Reading an antibody interface on a HemN C-terminal domain-containing protein

The starting design is an antibody Fv that sits against a largely helical patch of a HemN C-terminal domain-containing protein from Actinomycetota. All structures and changes in binding described here come from computation, and none has been checked by measurement.

Target sequence: MDSEVLSAEQIESERIMLEIRLPSGIAKSTLSNASLARLESYVAGGQLSAQKWEAGDISLTQSGRLMADRIVREILL

Starting design: VH: EVQLVESGGGLVQPGGSLRLSCAASGFTFSSYPMSWVRQAPGKGLEWVSLILTAGVTYYADSVKGRFIISRDNSKNTLYLQMNSLRAEDTAVYYCARVRWSKGIDVWGQGTTVTVSS VL: DIQLTQSPSFLSASVGDRVTITCRASQGIDDDLAWYQQKPGKAPKLLIYGASSLQSGVPSRFSGSGSGTEFKLTISSLQPEDFATYYCQQYYQMARTTFGQGTRLEIK

In silico complex, binder last:
Amino acid sequence: MDSEVLSAEQIESERIMLEIRLPSGIAKSTLSNASLARLESYVAGGQLSAQKWEAGDISLTQSGRLMADRIVREILL
Amino acid sequence: EVQLVESGGGLVQPGGSLRLSCAASGFTFSSYPMSWVRQAPGKGLEWVSLILTAGVTYYADSVKGRFIISRDNSKNTLYLQMNSLRAEDTAVYYCARVRWSKGIDVWGQGTTVTVSS
Amino acid sequence: DIQLTQSPSFLSASVGDRVTITCRASQGIDDDLAWYQQKPGKAPKLLIYGASSLQSGVPSRFSGSGSGTEFKLTISSLQPEDFATYYCQQYYQMARTTFGQGTRLEIK
């Protein structure tokens, strides 16, 4: 029970961590409005690509890689 | 037609306060980050402040602690509360709509603030 | 903060000339650079975004180029209405966005 819940959450977190580093990133359409509102400050700070954000995707910049773990937590909230 | 109309500028003494307003129309105001940019007489453009759609705020170092940006999405209005004004705050203040991929795509006409003894 | 330095600060040219204005960034900003035109007594107007994309309604004689740290605005055949001051802006970090000091263009 507890290990299955943690494994599912861990699998999702690891997949998101991998995908957000890719140029394709994660589609904004798969995220809640609340998650998108939380992520907007990372676009403003240069940690998420502004071009990808406007194109409908969430993708890390080079500087954003230092904050990847925090950004993944914002997505999963 | 997308429009930004600033108001509230005027003459104020050093140490005084002033509140600028920017009335937005022609677009879904709540969907856009908004900014204030100022220009001192004969000088270049200087970014002042930014407010995100969810209300997170940022300030230039020169105004931090003295200016407060805010928005009322129900009134389609952006605000700048300016406190402890100094002579160097004298400028035309522009309301600006932010597009993440474009920078600033819409500017208001500006409102003039003069800080003088 | 990311500093932007424009050159030249002042330029005088004739109608029909090709004019180039340079903007240099103190660190890499990818292509997150915009160019603005400001005529006396008016608000700035967006000309170019993403370093090279022409904003709607802007004449095709305006073009932008560059990436990373060096960017250029070019007017291919200068017109009398192009008298203005031109500014670059980096929005790579919109929360710390900065403008170049401006280039004043006068037409003889």
């Amino acid at each position: 029970m507890d290990s299955e819940v943690l494994s599912a959450e861990q699998i999702e977190s690891e997949r998101i961590m991998l995908e957000i580093r890719l140029p394709s990133g994660i589609a904004k359409s798969t995220l809640s409005n609340a998650s998108l509102a939380r992520l907007e400050s990372y676009v403003a700070g240069g940690q998420l690509s502004a071009q990808k954000w406007e194109a409908g995707d969430i993708s890390l910049t080079q500087s954003g890689r230092l904050m990847a773990d925090r950004i993944v937590r914002e997505i999963l909230l | 037609e997308v429009q930004l109309v600033e108001s509230g500028g005027g003459l104020v003494q050093p140490g005084g306060s002033l509140r600028l307003s920017c009335a937005a129309s022609g677009f879904t105001f709540s969907s856009y980050p908004m900014s204030w940019v100022r220009q001192a007489p004969g000088k270049g453009l200087e970014w002042v402040s930014l407010i995100l759609t969810a209300g997170v705020t940022y300030y230039a170092d020169s105004v931090k602690g003295r200016f407060i940006i805010s928005r009322d999405n129900s009134k389609n209005t952006l605000y700048l509360q300016m406190n402890s004004l100094r002579a160097e705050d004298t400028a035309v203040y522009y309301c600006a709509r932010v597009r993440w991929s474009k920078g600033i795509d819409v500017w208001g006409q500006g409102t003039t603030v003069t800080v003088s003894s | 903060d990311i500093q932007l330095t424009q050159s030249p600060s002042f330029l005088s040219a004739s109608v029909g000339d090709r004019v180039t204005i340079t903007c240099r960034a103190s660190q890499g900003i990818d292509d997150d650079l915009a160019w603005y035109q400001q005529k006396p007594g008016k608000a700035p107007k967006l000309l170019i975004y993403g370093a090279s994309s022409l904003q709607s309604g802007v004449p095709s004689r305006f073009s932008g180029s560059g990436s990373g740290t060096e960017f250029k605005l070019t007017i291919s055949s200068l017109q009398p209405e192009d008298f203005a001051t031109y500014y670059c802006q980096q929005y790579y970090q919109m929360a710390r966005t900065t403008f170049g000091q401006g280039t004043r263009l006068e037409i003889k």

Numbering runs sequentially along each chain. Antibody residues carry VH or VL, and the others belong to the target.

In CDR-H2, VH Leu52 rests on Glu40, Ser41 and Ala44, VH Thr53 hydrogen-bonds to Glu40, and VH Tyr58 leans on Ala44. In CDR-H3, VH Trp100 lies across Glu40, Val43, Ala44, Ala50, Trp53 and Glu54, while VH Arg99 forms a salt bridge and VH Ser101 a hydrogen bond with Glu54. In CDR-L3, VL Met94 and VL Ala95 bond backbone to backbone with Ala44. Each step is compared with the working design, the best one so far, beginning with this one.

What happens with VH Leu52Tyr and VH Trp100Lys? Predicted affinity falls sharply. The variant has no reliable pose, so its contacts are unknown. Tyrosine may be too large for the leucine's place against the helix, and a flexible, charged lysine is probably a poor substitute for a broad ring spread over Val43, Ala44 and Ala50.

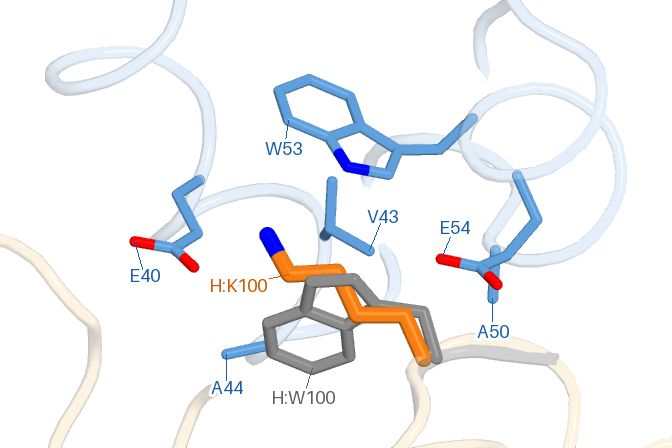
VH Trp100Lys is overlaid on the earlier pose near target Val43, Ala50 and Trp53, with the old side chain gray, the new one orange and target residues blue. These views use one predicted model apiece and draw its polar contacts as dashes; the text follows the consensus of the predictions, so the two can differ.

How do VH Thr53Val and VL Ala95Ile fare? They are predicted to weaken binding. Valine has threonine's shape without its hydroxyl, so the side-chain hydrogen bond to Glu40 goes while the backbone bond stays. VL Ile95 keeps its hold on Ala44 and reaches Gly45, but VH Tyr58 slips off Ala44. The missing hydroxyl is a plausible cause, though the bulkier isoleucine may contribute.

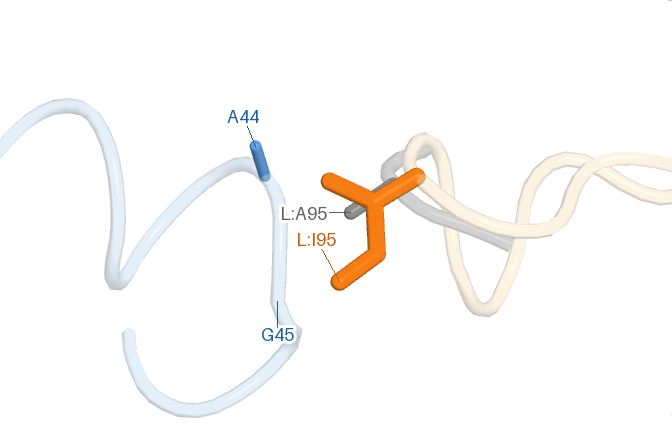
VL Ala95Ile is shown with target Ala44 and Gly45.

What follows from VH Tyr58His with VH Trp100Asn? The pair is predicted to destabilize the complex severely, and no trustworthy pose emerges. Both original rings lay against Ala44. Their smaller, more polar replacements probably leave that nonpolar surface poorly covered.

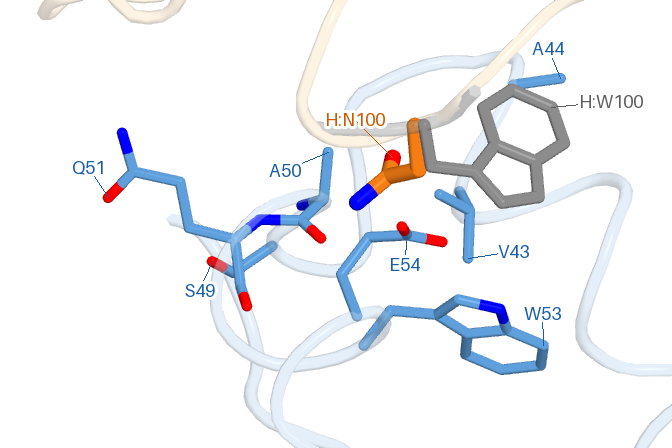
VH Trp100Asn is overlaid on the earlier pose near target Val43, Ala44, Ala50 and Trp53.

What about VL Gln93Arg and VL Met94Ala? Predicted affinity falls. VL Arg93 only grazes Ala44 and Gly45, as the glutamine did, and VL Ala94 retains the backbone bond to Ala44. These unchanged contacts do not explain the decline.

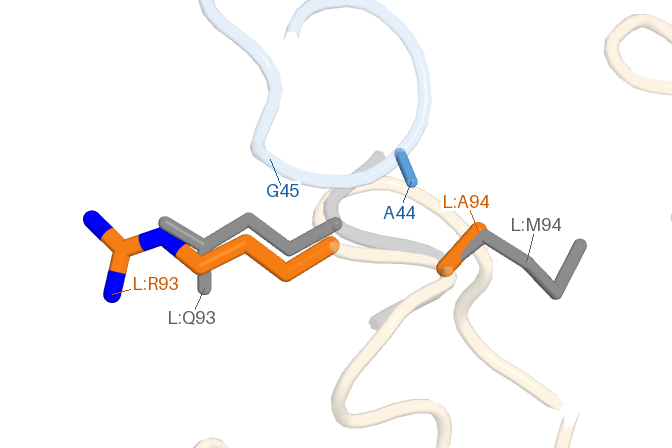
VL Gln93Arg and VL Met94Ala appear beside target Ala44 and Gly45.

How does the design respond to VH Thr53Tyr and VH Tyr58Lys? Binding is predicted to weaken greatly, with no dependable pose to inspect. A tyrosine hydroxyl sits much farther from the backbone than a threonine's, so it is unlikely to reproduce the bond to Glu40. The lysine also removes the ring that leaned on Ala44.

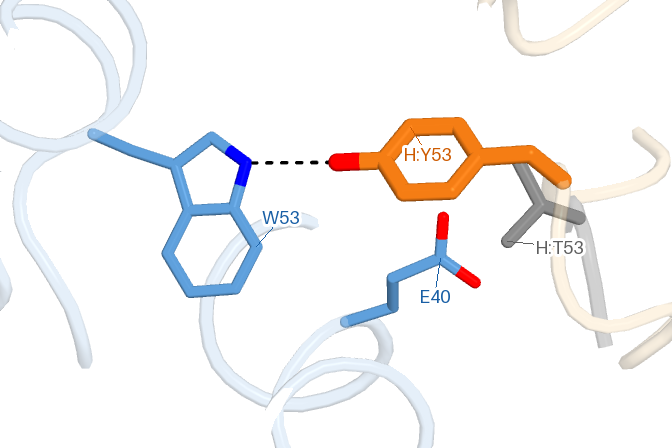
VH Thr53Tyr is shown with target Glu40 and Trp53.

What do VH Leu52Trp and VL Gln93Leu bring? They bring a steep fall in predicted affinity, and the antibody cannot be placed with confidence. VL Gln93 hardly met the target, whereas VH Leu52 lay directly on Glu40, Ser41 and Ala44. Crowding by the large indole is therefore the likelier explanation, although neither mutation is tested alone.

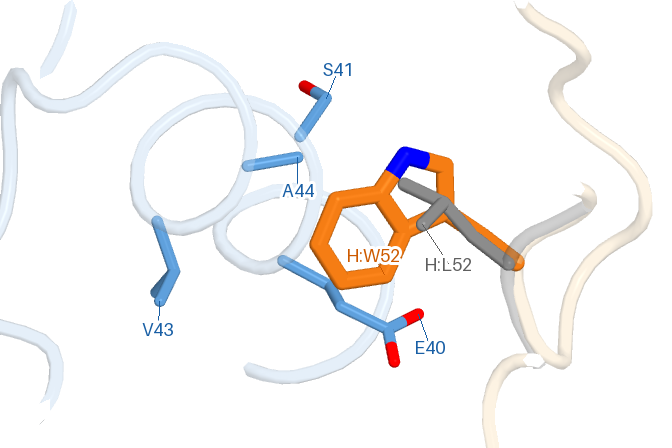
VH Leu52Trp is overlaid on the earlier pose beside target Glu40, Ser41, Val43 and Ala44.

What comes of VL Tyr92Phe and VL Ala95Ser? They are predicted to stabilize the complex, and both enter the working design. VL Ser95 keeps the alanine's packing and backbone bond and adds a side-chain hydrogen bond to the backbone of Ala44. VL Phe92 brushes Gly46, Thr61 and Ser63 as the tyrosine did, and now Val43 through Gly45 as well. The gain may come from a small hydroxyl fitting close to the target's main chain, but the two mutations share the credit.

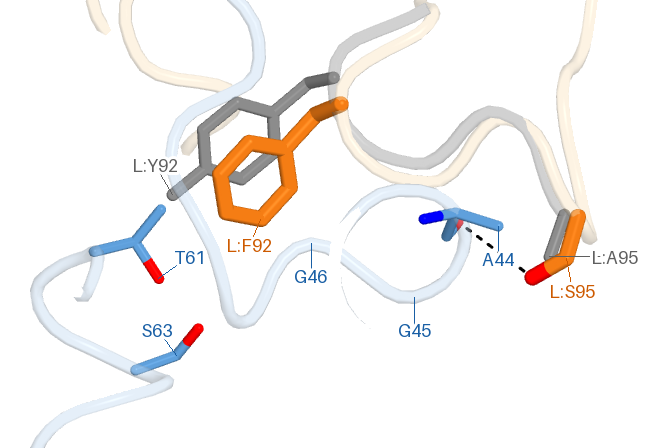
VL Tyr92Phe and VL Ala95Ser are shown with target Ala44, Gly45, Gly46, Thr61 and Ser63.

Where do VH Ala54Trp and VL Met94Glu lead? The complex is predicted to be far less stable, and its pose is uncertain. VH Ala54 sat just within reach of Ala37 and Glu40, where tryptophan may not fit. VL Met94 bonded to Ala44 through its backbone, and a glutamate there could put an unpaired charge near the interface.

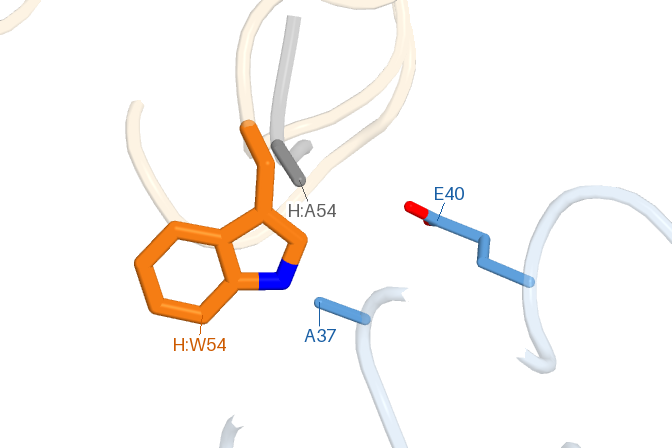
VH Ala54Trp is overlaid on the earlier pose next to target Ala37 and Glu40.

What is the effect of VH Leu52Asn with VL Tyr91Phe? Predicted affinity drops a long way. VH Asn52 still meets Glu40 but loses Ser41 and Ala44, and VL Phe91 gives up a faint contact with Gln51. VH Trp100 gains a hydrogen bond to Glu40 while leaving Trp53. With the tyrosine and tryptophan variants, this suggests that VH position 52 needs both the size and the nonpolar character of leucine.

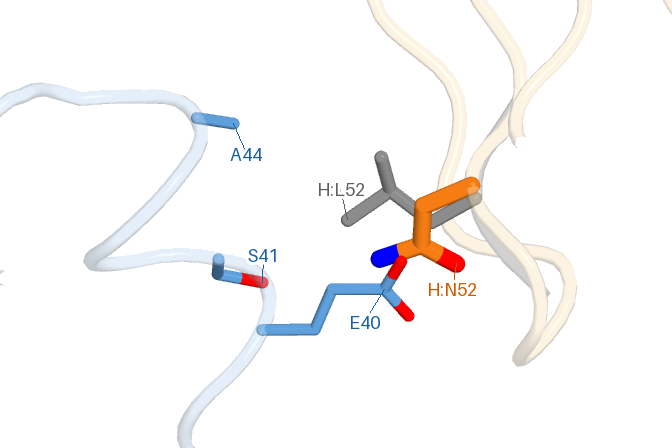
VH Leu52Asn is shown against target Glu40, Ser41 and Ala44.

How do VH Trp100Asp and VH Ser101Asn turn out? They are predicted to weaken binding drastically, and no convincing pose is found. Aspartate would replace the central ring with a negative charge near Glu40 and Glu54, inviting repulsion. Asparagine may also disturb the serine's hydrogen bonds to Gln51 and Glu54.

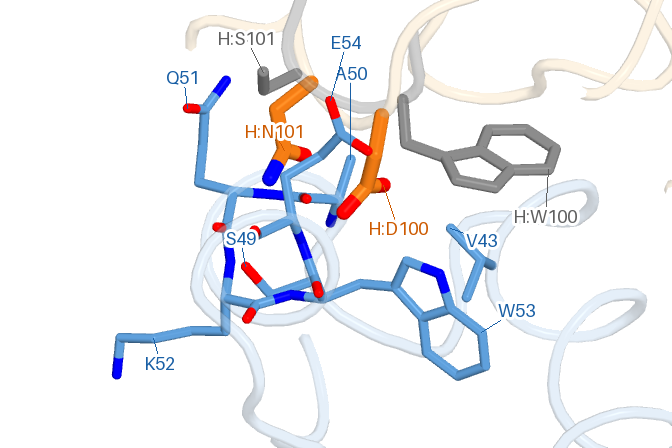
VH Trp100Asp and VH Ser101Asn are overlaid on the earlier pose near target Ala50, Gln51, Trp53 and Glu54.

What results from VH Tyr32His and VH Trp100Tyr? Predicted affinity is about level, and the working design stays. VH position 32 has no lasting target contact with either residue. VH Tyr100 still covers Glu40, Val43, Ala44 and Ala50, trading its packing on Trp53 and Glu54 for a hydrogen bond to Glu40 and a backbone bond to Glu54. A smaller aromatic ring seems able to do the central job.

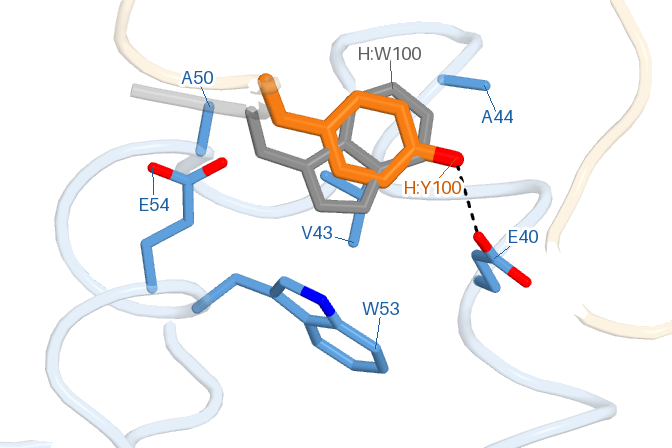
VH Trp100Tyr is shown among target Glu40, Val43, Ala44, Ala50, Trp53 and Glu54.

What happens with VH Val56Leu and VH Tyr58Asp? The prediction is a strongly destabilized complex. VH Leu56 skims Ser41 just as the valine did. VH Tyr58, which in the working design bonds to Ser41 and lies on Ala44, becomes an aspartate with no sustained target contact. Losing the ring's reach and gaining a charge near an acidic surface probably account for the drop.

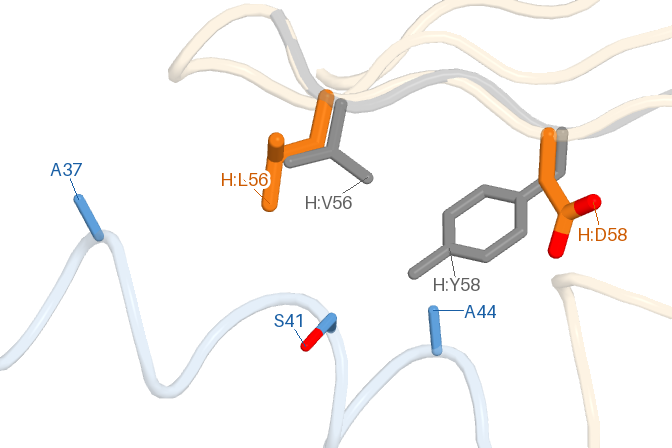
VH Tyr58Asp and VH Val56Leu appear with target Ala37, Ser41 and Ala44.

And VH Ser101Met together with VL Phe92Gln? Binding is predicted to be much weaker. VH Met101 still rests on Gln51 and Glu54 but makes none of the serine's hydrogen bonds, and VL Gln92 loses light contact with Thr61 and Ser63. A long side chain may keep CDR-H3 from settling against the target, though the lost VL ring could also matter.

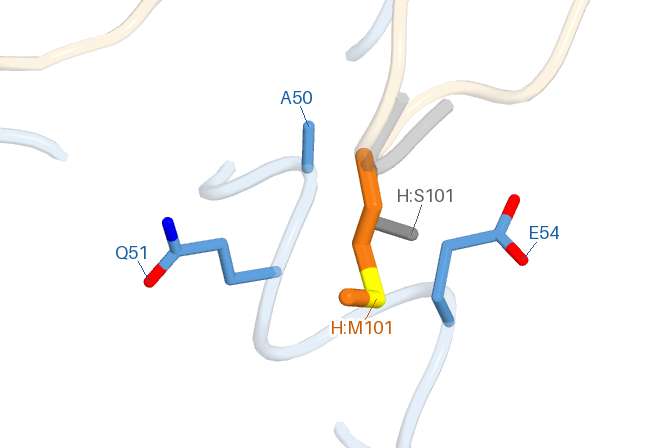
VH Ser101Met is shown beside target Ala50, Gln51 and Glu54.

How do VL Tyr91Ser and VL Phe92Tyr compare? Predicted affinity hardly moves, and neither is kept. VL Ser91 no longer reaches Gln51, and VL Tyr92 grazes only Gly46. Small gains and losses elsewhere appear to cancel. Since tyrosine returns at VL position 92 without an evident cost, VL Ser95 may have supplied more of the earlier gain, although the accompanying mutation clouds the comparison.

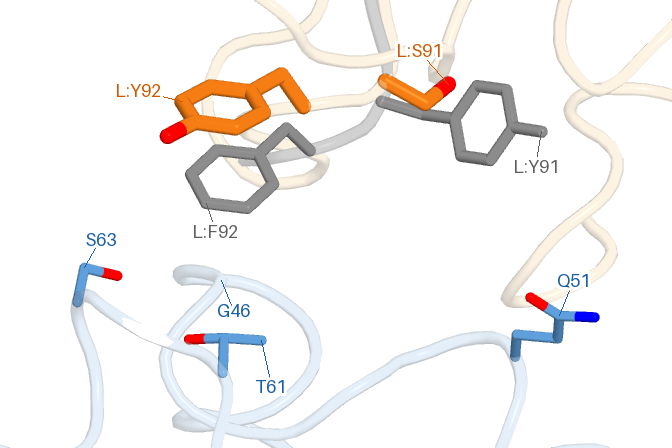
VL Phe92Tyr and VL Tyr91Ser are shown with target Gly46, Gln51, Thr61 and Ser63.

What do VH Trp100Phe and VL Asp31His do? They are predicted to strengthen binding, and both join the working design. VH Phe100 keeps the packing on Glu40, Val43, Ala44 and Ala50, gives up that on Trp53 and Glu54, and gains a backbone bond to Glu54. VH Ala54 gains a backbone bond to Glu40, while VH Tyr58 comes off Ala44. Phenylalanine may suit this mostly nonpolar patch better than the more polar tyrosine. VL position 31 makes no lasting contact before or after, but removing a negative charge could help against an acidic target, so neither mutation earns sole credit.

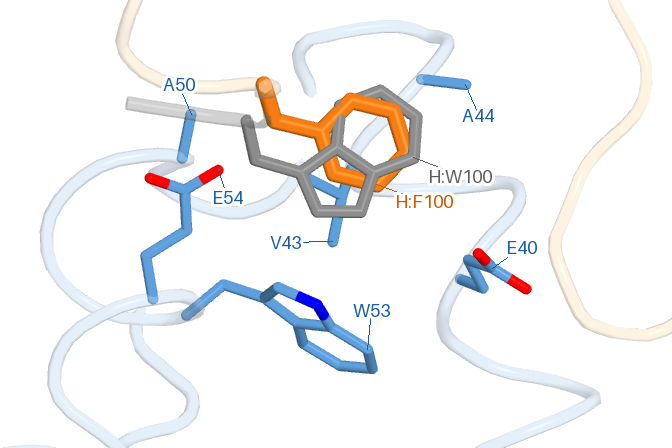
VH Trp100Phe is shown among target Glu40, Val43, Ala44, Ala50, Trp53 and Glu54.

How do VL Gln93Arg and VL Met94Ala behave in this working design? Predicted binding is essentially unchanged, and they are not adopted. VL Arg93 remains peripheral, and VL Ala94 keeps its backbone bond while now packing on Ala44. VH Phe100 reaches Trp53, but VH Tyr58 loses its bond to Ser41. The same pair lowered predicted affinity in the starting design, so its effect seems to depend on the surrounding residues.

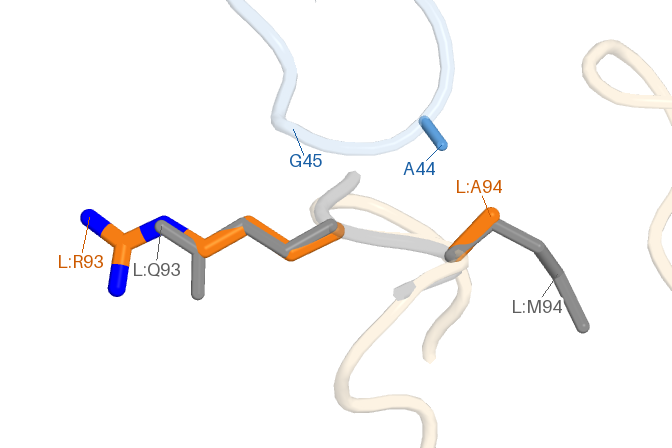
VL Met94Ala and VL Gln93Arg are drawn next to target Ala44 and Gly45.

What comes of VH Tyr58Phe and VH Ser101Gly? The predicted stability of the complex stays about the same, and the working design stands. VH Phe58 cannot hydrogen-bond to Ser41 and only brushes it and Ala44. VH Gly101 loses the bonds to Glu54 and lies loosely by Ala50 and Gln51. These bonds thus appear dispensable here, which suggests that a ring at VH position 58 and small size at VH position 101 matter more than the hydroxyls.

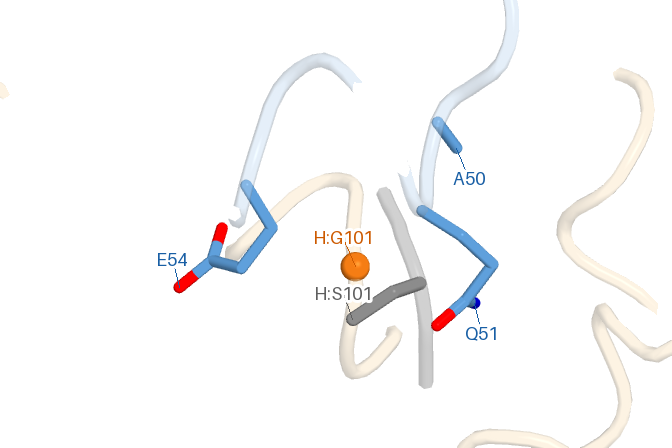
VH Ser101Gly is shown with target Ala50, Gln51 and Glu54.

The best design overall carries VH Trp100Phe, VL Asp31His, VL Tyr92Phe and VL Ala95Ser. Its predicted binding is far stronger than that of the starting design, and its interface is modelled with confidence.

Final design: VH: EVQLVESGGGLVQPGGSLRLSCAASGFTFSSYPMSWVRQAPGKGLEWVSLILTAGVTYYADSVKGRFIISRDNSKNTLYLQMNSLRAEDTAVYYCARVRFSKGIDVWGQGTTVTVSS VL: DIQLTQSPSFLSASVGDRVTITCRASQGIDHDLAWYQQKPGKAPKLLIYGASSLQSGVPSRFSGSGSGTEFKLTISSLQPEDFATYYCQQYFQMSRTTFGQGTRLEIK

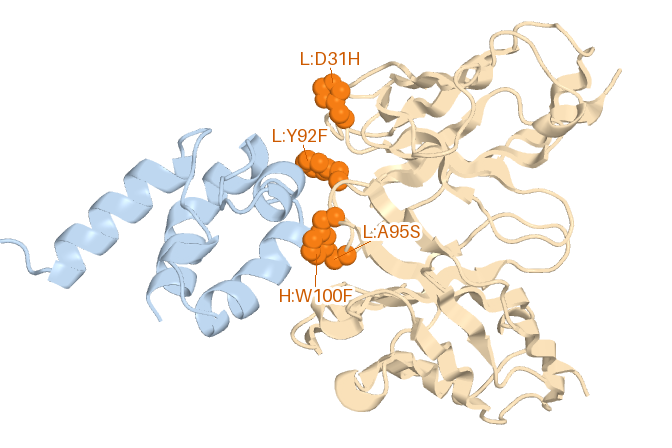
The whole final complex has the target in pale blue, the antibody in pale orange and the side chains that differ from the start as orange spheres.

What does this target want from a binder? The predictions favor an aromatic ring at VH position 100 over Glu40, Val43, Ala44 and Ala50, with phenylalanine in the best combination. They favor leucine at VH position 52 against the helix, threonine at VH position 53 bonding to Glu40, and tyrosine or phenylalanine at VH position 58. Near Glu54 they favor a small serine or glycine at VH position 101, beside the salt bridge from VH Arg99, which is never varied. At Ala44 they favor backbone bonds from VL positions 94 and 95, with serine at the latter and an aromatic ring nearby at VL position 92.

Because every step pairs mutations, the cautions about single positions are inferences. The predictions argue against large rings at VH positions 52 through 54, asparagine at VH position 52, longer side chains at VH position 101 or VL position 95, charged or small polar replacements for the rings at VH positions 58 and 100, and new negative charges close to this acidic surface.